# Binding around an arginine on UreD

An arginine on a β-strand of UreD, the urease accessory protein from Bacillales, sits amid a largely nonpolar patch. Its side chain offers a partner both a positive charge and a hydrocarbon stem to lean on. This site was the target of a 69-residue minibinder. All structures and binding effects described here were computed, and none has been checked by experiment.

Target sequence: MSDWTGILELDAQKNQYGKTITKNVFFQGAFKVMRPVYHNRSNQPCYYLLNPGGGYLDGDTYRMRITVGEQAMVTLTTQSATKVYRTPTKHAYQEAEIFLQVGSHLQYLPDPLIAYKGASYYQKTIFRMDKGASLLYTDILTPGWSPDGEAFSYDSIRLKTEVYLENELIVFDHIHLNPHEKPMDSIGVMEGYTHLGSFLIVSEQSDVELEEKLVEVINDQSGKFKVGISQLAKAGLSIRVMANTTQLIERIFADCHSLVNKEWFGTEPNPLRKY

Starting binder: MIKKITAKEAVEAILFGFNPDNGKKRFVVLIDENGEFYVSDDPDDVDEDDLISVSFDVNSNSRRRLIDK

Modelled complex:
Amino acid sequence: MSDWTGILELDAQKNQYGKTITKNVFFQGAFKVMRPVYHNRSNQPCYYLLNPGGGYLDGDTYRMRITVGEQAMVTLTTQSATKVYRTPTKHAYQEAEIFLQVGSHLQYLPDPLIAYKGASYYQKTIFRMDKGASLLYTDILTPGWSPDGEAFSYDSIRLKTEVYLENELIVFDHIHLNPHEKPMDSIGVMEGYTHLGSFLIVSEQSDVELEEKLVEVINDQSGKFKVGISQLAKAGLSIRVMANTTQLIERIFADCHSLVNKEWFGTEPNPLRKY
Amino acid sequence: MIKKITAKEAVEAILFGFNPDNGKKRFVVLIDENGEFYVSDDPDDVDEDDLISVSFDVNSNSRRRLIDK
């Protein structure tokens, strides 16, 4: 018997007409997925995850398993920011295991994480990619929220991301933030920046030409930010952004996302209709 | 092996997922309560007084680009 506060299982498969469809979906508790949206008559569904309770609470546990079938193409996002409220007894926890079968493609673009004062949150995300699969994964970590407007007032955040390609670990990314309760001054963790964005691009189609085009797209952005772009051990790129607003990171990622879709598929990405 | 590093080195390690000393090993970047930065090749060197710990693996000797606006 599962003790999970919420469970989501989703199996998306390509049908005989080239359309990716929901083969199976199961959800239980406070973790749901909406009926997929096919933007602009696309053969690629966009799934929206939601938490009916409006956020994660003390001791909440969420489990997600997603399968993207052979040659299937899926966009997965959330309906709103992930909010984690105070956790006086036990941290909130989410795990996701996402299977990308041969030649499949996933764009996983959740909304930012917002940890409230006194929150402790642990998130583990594992991508298991078969040959020829591709992944675009973004996340945005905010300084959190408090009634007094004080940044970094949560107790603990742990974000662990792993990517396996053909059973070989190619990305291990673990962020653990333990700000002191009630710091007298905000500690400038990353040269005074407050927001950290990550954009993982995993595909056999990733090359130096794509990297150079991404650099150009990012250089064209206005605003104050710092970006690092590096090659993964194989088959991809990692983009890290330090900035002081969610909106700036979202603009940078939207432009990078659009470039990648144009280069790989000759199309614009599915629009993310939020609110 | 905990080694004190500059703020610039810490930021680059975080942005690139790259150990400034070797790049071939798993590492953690640490910031203590006084705002001093450190790097260690052992992810288990995290102290409960550390405000930030960031750990990376599998990025090494990677081609990298920095954009600072």

The arginine is Arg240. Here and below, residues numbered up to 69 belong to the binder, and higher numbers belong to the target. In the starting model, the binder's first helix lay against Met190, Arg240 and Met242. Its third strand paired with the target backbone from Phe172 to Asn178, and its tail paired with the stretch from Phe225 to Gln231. Each set of swaps was made on the best design so far, called the working design, and compared with it.

## Ile31→Leu + Ser53→Val

Ile31, on the binder's first strand, rested on target Val189, while Ser53 made a backbone hydrogen bond with His176. Predicted binding was unchanged, and neither swap was kept. Val53 retained the bond and added packing against His176, but Leu31 found no stable partner. Phe37 took over at Val189, which may have compensated.

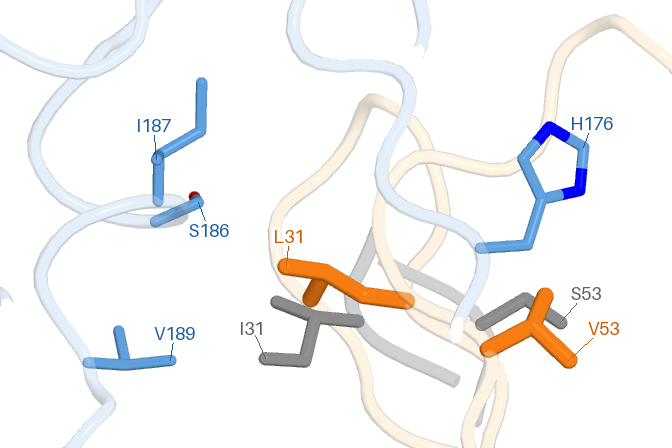
Ser53→Val + Ile31→Leu near target His176 and Val189, with old side chains in gray, new ones in orange and target residues in blue. The close-ups each come from a single predicted structure, whose polar contacts are dashed; the text follows the consensus of the predictions, so the two can differ.

## Phe16→Leu + Val58→Arg

Phe16, in the helix, covered target Gly228 and bonded to Ser230 through its backbone. Val58, in a loop, only grazed Ala233. The pair was predicted to boost binding and entered the working design.

Leu16 preserved both interactions, so an aromatic ring seemed unnecessary there. Arg58 made no lasting contact. The binder shifted, bringing Leu15 onto Val241 and Asp50 into a salt bridge with Lys182 while losing some third-strand pairing. Neither swap could be credited alone.

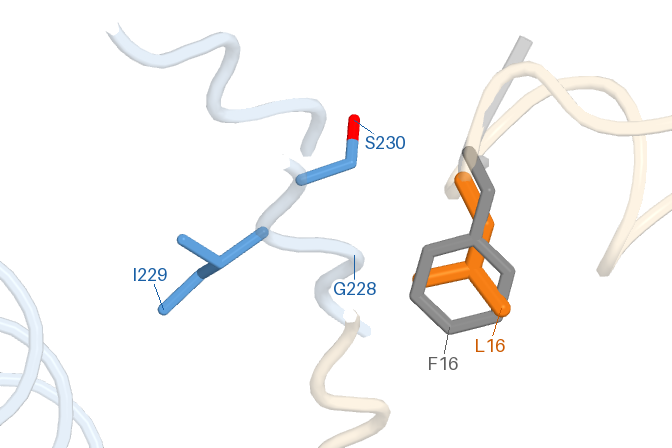
Phe16→Leu beside target Gly228, Ile229 and Ser230.

## Ala7→Ser + Ile52→Leu

Ala7, in the helix, had no regular partner, and Ile52, on the third strand, now only brushed target His174 and Ile175. Predicted binding improved, and both swaps were carried forward.

Ser7 lightly touched Glu191, while Leu52 settled against Ile175 and Leu177. The binder moved again, restoring the backbone bonds from Leu51 to Asn178 and from Ser53 to His176. Leucine's branching may have suited this nonpolar surface better, although its effect was not separated from the serine's.

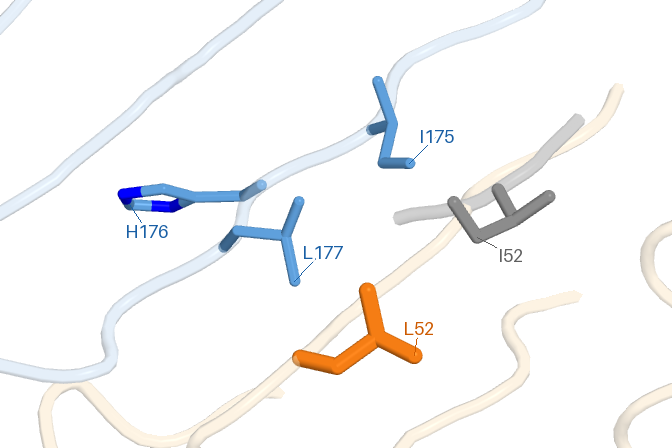
Ile52→Leu near target Ile175, His176 and Leu177, with the old binder overlaid on the new pose.

## Ile14→Phe + Arg64→Ile

Ile14, in the helix, lay against target Met242, and Arg64, on the tail strand, against Ser230. Together the swaps were predicted to diminish binding sharply, and they were dropped.

Phe14 reached beyond Met242 to Ile175 and Leu196, whereas Ile64 only skimmed Ile229. The third strand lost its backbone bonds to His174 and His176. The larger ring may have won its contacts by displacing that strand, but the loss of Arg64 could also have mattered.

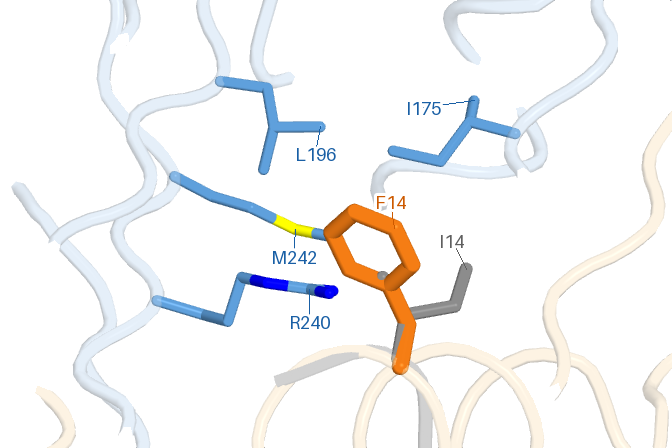
Ile14→Phe among target Ile175, Leu196, Arg240 and Met242.

## Phe56→Met

Phe56, on the third strand, pressed against target Asp173 and Arg240. With methionine there, predicted binding improved, giving a new working design.

Met56 made only glancing contact with Phe172, Asp173 and Arg240, so added packing did not explain the gain. A flexible chain may simply have fitted more easily than a rigid ring beside these charged residues.

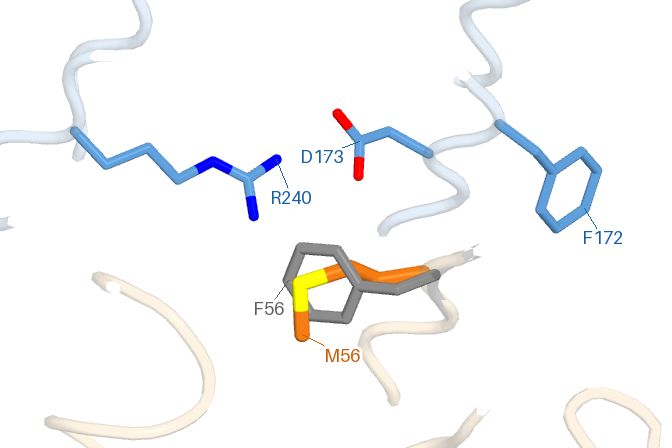
Phe56→Met next to target Phe172, Asp173 and Arg240.

## Ile31→Tyr

Ile31 was again resting on target Val189. Tyrosine greatly reduced predicted binding and was not kept.

Tyr31 lay against Lys182 instead. Elsewhere, Val11 left Met190, Leu15 left Val241, and a salt bridge that Arg58 had by then formed with Asp173 disappeared. Since leucine had been tolerated in a paired swap, the bulk or polarity of tyrosine probably disturbed how the binder sat.

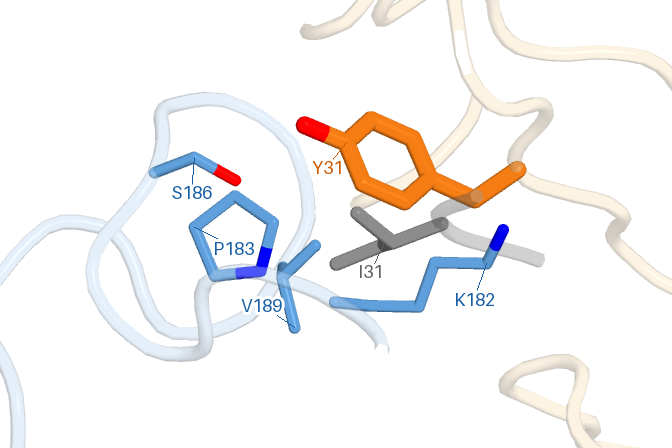
Ile31→Tyr near target Lys182, Pro183, Ser186 and Val189.

## Asp49→Ser + Val54→Arg

Asp49, in the loop before the third strand, had slight contact with target Asn178. Val54, within the strand, leaned on Ile175. Predicted binding was much reduced, so the working design stood.

Ser49 gained a backbone-mediated bond to Lys182, and Arg54 lay against Phe172 and hydrogen-bonded to His174. However, Glu48 and Leu51 both lost their bonds to Asn178. A long, charged chain may have been a poor substitute for valine against Ile175, though the two swaps were not tested apart.

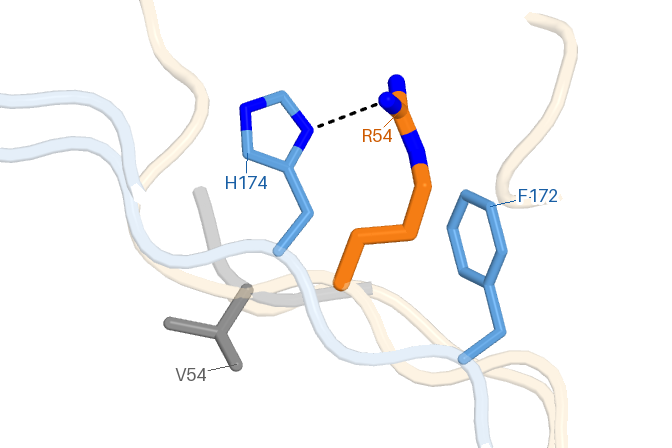
Val54→Arg near target Phe172 and His174, with the old binder superimposed on the new pose.

## Leu15→Glu + Ser53→Leu

Leu15 nestled among target Lys226, Arg240, Val241 and Met242, and Ser53 paired with the His176 backbone. This design was predicted to diminish binding severely and was discarded.

The model could not place the binder reliably, so no new contacts could be read. Glutamate might seem a natural partner for lysine and arginine, but here it probably put a charge where nonpolar packing was needed. Position 53 had accepted valine, making Glu15 the likelier cause without clearing Leu53.

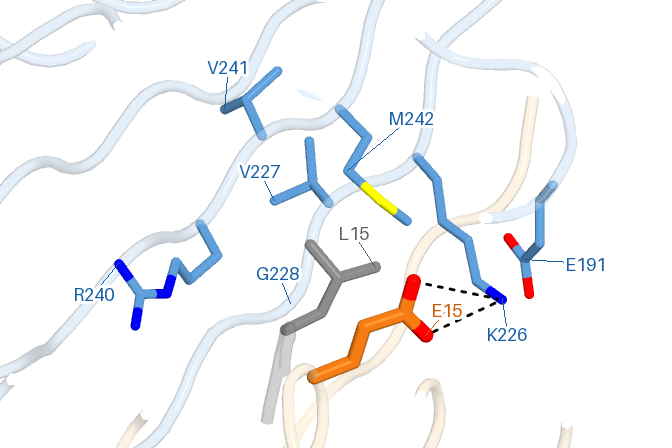
Leu15→Glu with target Lys226, Arg240, Val241 and Met242.

## Glu33→Lys

Glu33, in a binder loop, lay just within reach of target Lys182. Reversing its charge left predicted binding essentially unchanged, and glutamate stayed. Lys33 was equally marginal to the interface, suggesting that these charges were too distant or too exposed to water to matter much.

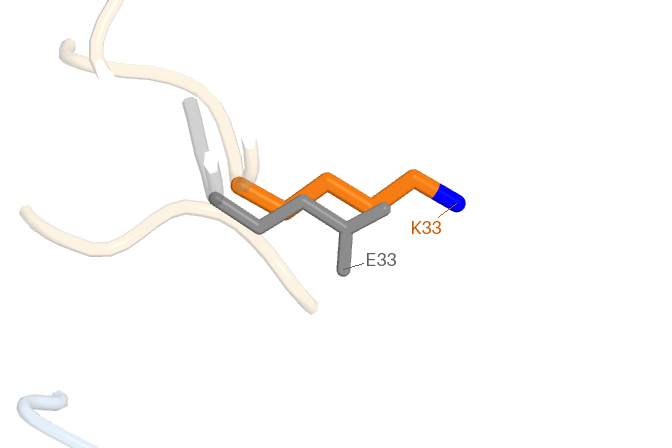
Glu33→Lys, with no target residue near enough to be drawn.

## Leu16→Ala + Arg58→Glu

Leu16 covered target Gly228. Arg58 lay against Val171, formed a salt bridge with Asp173 and hydrogen-bonded to Ser238, though close to the like charge of Arg240. The pair reduced predicted binding substantially and was set aside.

Ala16 kept the backbone bond to Ser230 but no longer covered Gly228, and Glu58 merely grazed Ala233. Alanine was probably too short to fill the space over a glycine, and glutamate may have been repelled by Asp173. Either could account for the decline.

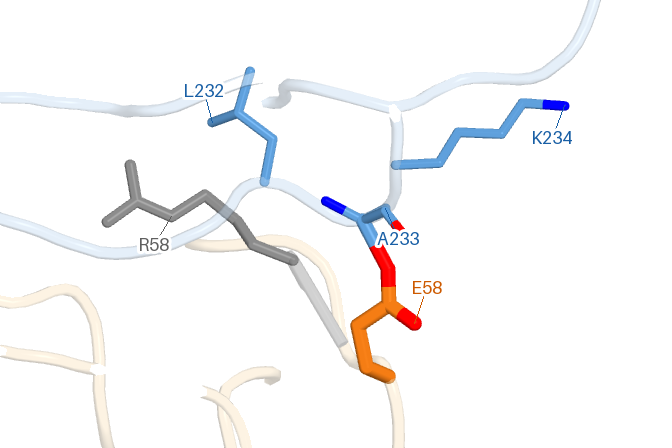
Arg58→Glu near target Leu232, Ala233 and Lys234, with the old binder laid over the new pose.

## Asp57→Asn + Arg64→Leu

Asp57, on the third strand, touched target Phe172 and paired with its backbone, while Arg64 lay against Ser230. Predicted binding fell steeply, and neither swap was retained.

Leu64 still met Ser230, but Asn57 lost the backbone bond, and the bonds to Asn178 farther along also vanished. Loosened strand pairing was a plausible cause. Both designs that removed Arg64 had fared poorly, but each carried another swap.

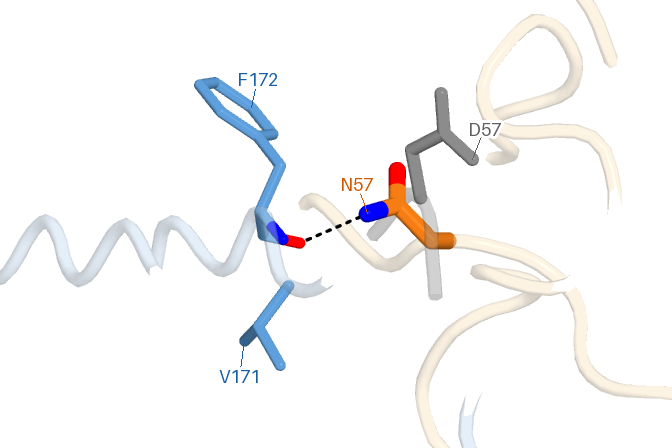
Asp57→Asn beside target Val171 and Phe172.

## Arg58→Met

Arg58 still contacted target Val171, Asp173 and Ser238, with Arg240 nearby. Methionine was predicted to boost binding and joined the working design.

Met58 fitted against Val171, Asp173 and Leu232 and made a backbone bond with Ala233. Its neighbor Ser60 gained one with Gln231. A long, neutral chain apparently filled this spot without bringing a second positive charge near Arg240, which seemed to outweigh the lost salt bridge.

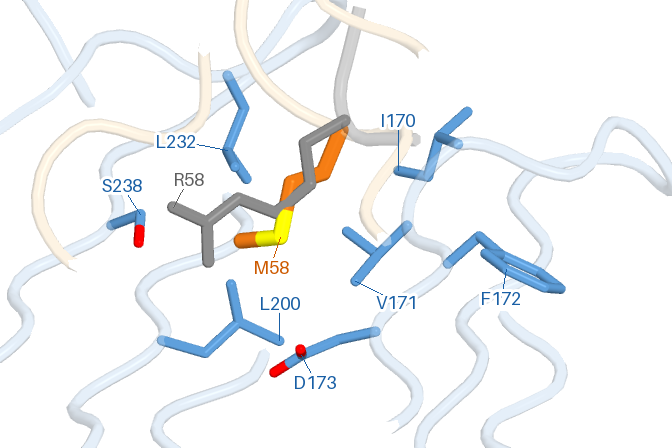
Arg58→Met among target Val171, Asp173, Leu232 and Ser238.

## Val54→Ile + Asp57→Tyr

Val54 leaned on target Ile175, and Asp57 paired with the Phe172 backbone. Predicted binding was reduced, and the swaps were not adopted.

Both interactions survived, and Tyr57 added packing against Leu169 and Ile170. Elsewhere, Lys25 left Ala233 and Leu51 left Met184. The contacts offered no clear explanation for the decline.

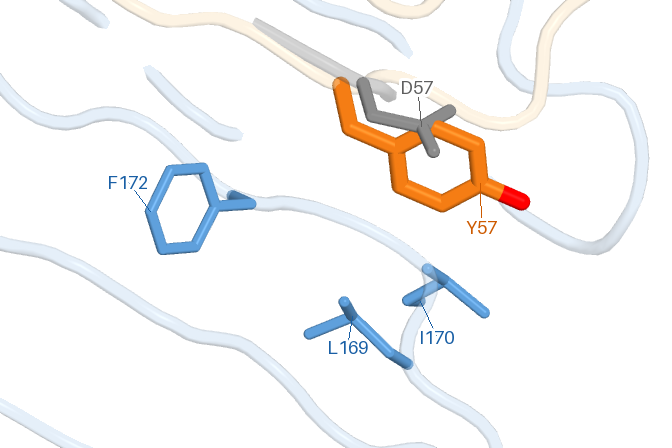
Asp57→Tyr near target Leu169, Ile170 and Phe172.

## Asp57→Tyr + Asn59→Ala

Asp57 held its backbone bond with target Phe172, and Asn59, in the following loop, rested on Ser230. Predicted binding stayed about the same, as did the working design.

Tyr57 again reached Leu169 and Ile170, while Ala59 formed backbone bonds with Ile170 and Ala233. Tyrosine could therefore be accommodated. Either Ile54 had caused the previous decline, or Ala59 offset a cost of the tyrosine here.

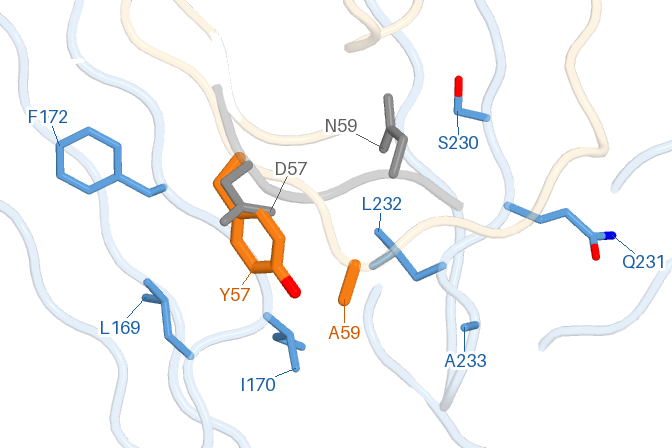
Asp57→Tyr + Asn59→Ala near target Leu169, Ile170, Phe172 and Ala233.

## Arg26→Glu + Met58→Arg

Arg26, in a loop, had no consistent target contact, whereas Met58 lay against Val171, Asp173 and Leu232. This combination was predicted to diminish binding and was rejected.

Glu26 also stayed clear of the target. Arg58 regained its salt bridge with Asp173 but again approached Arg240, and Ser60 lost its backbone pairing with Gln231. This agreed with the earlier preference for methionine, although Glu26 may have contributed indirectly.

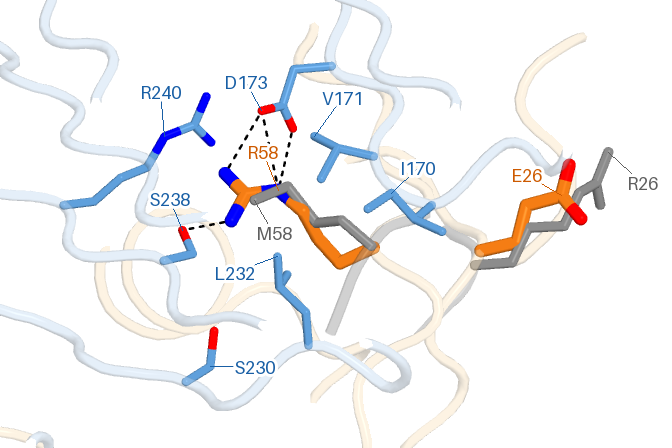
Met58→Arg + Arg26→Glu, with target Val171, Asp173, Leu232 and Arg240.

## Ile14→Leu

Ile14 sat against target Met242. Its isomer leucine caused a large drop in predicted binding, so isoleucine remained.

Leu14 made a backbone bond to Arg240 but no longer packed against Met242. Ile31 also left Val189, and Glu48 and Asp49 formed salt bridges with Lys160 and Arg158. Taken with the phenylalanine design, this suggested that isoleucine's particular shape helped seat the binder and that being nonpolar was not enough.

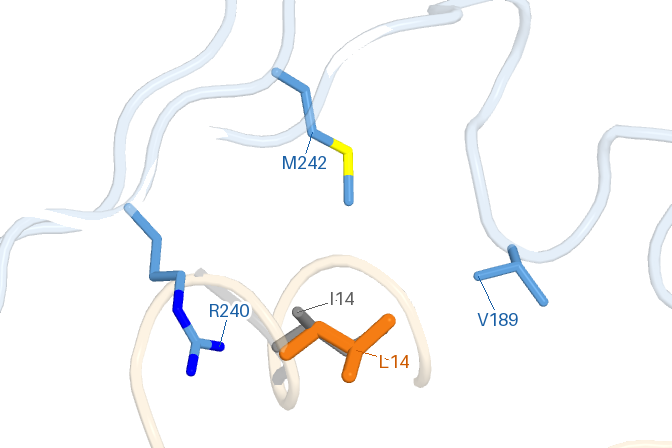
Ile14→Leu near target Val189, Arg240 and Met242.

## Leu51→Ile

Leu51, on the third strand, paired with the backbone of target Asn178 and touched Lys182 and Met184. Predicted binding was unaffected, and leucine was kept. Ile51 preserved the bond and the Lys182 contact but lost Met184, while Leu52 gained Met190. Exact shape seemed to matter less at a position that worked partly through its backbone.

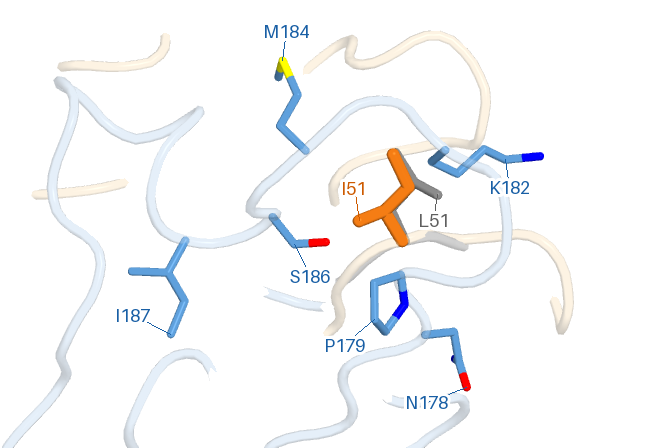
Leu51→Ile near target Asn178, Lys182 and Met184.

## The final design

The best design was the one produced by Arg58→Met. Relative to the start, it carried Ala7→Ser + Phe16→Leu + Ile52→Leu + Phe56→Met + Val58→Met. Its predicted binding was greatly improved, and its interface was modeled with confidence.

Final binder: MIKKITSKEAVEAILLGFNPDNGKKRFVVLIDENGEFYVSDDPDDVDEDDLLSVSMDMNSNSRRRLIDK

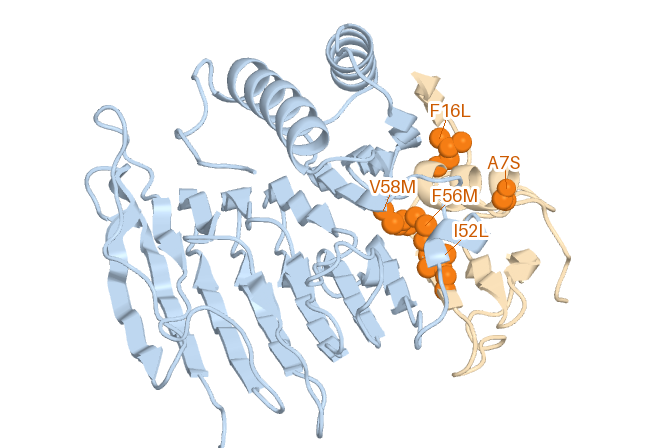
The final complex, with the target in pale blue, the binder in pale orange and side chains that differ from the start as orange spheres.

## What UreD asks of a binder

The predictions favored a nonpolar helix face held between two paired strands. On the helix, that meant Val11 and Ile14 against target Met242, Leu15 against Lys226 and Arg240, and a side chain large enough to cover Gly228 at position 16, where leucine served. Position 31 suited a moderate aliphatic residue near Val189.

The third strand fared best when paired from Phe172 to Asn178, with Leu52 against Leu177, Val54 against Ile175 and flexible methionine at position 56. Position 58 favored a long, neutral chain between Val171 and Leu232. The tail kept its backbone pairing, with Arg63 bridging to Glu211 and Glu212, Ile67 against Val215 and Ile218, and Asp68 bridging to Lys226, although these side chains were never varied. Positions 33 and 51 tolerated the swaps tried.

The predictions argued against leucine at position 14, tyrosine at 31 and a return to arginine at 58. Less certainly, because the swaps came in pairs, they also disfavored phenylalanine at 14, charge at 15 or 54, alanine at 16, glutamate at 58 and removal of Arg64. Around Arg240, well-fitted neutral side chains were preferred, and new contacts seldom made up for disturbed strand pairing.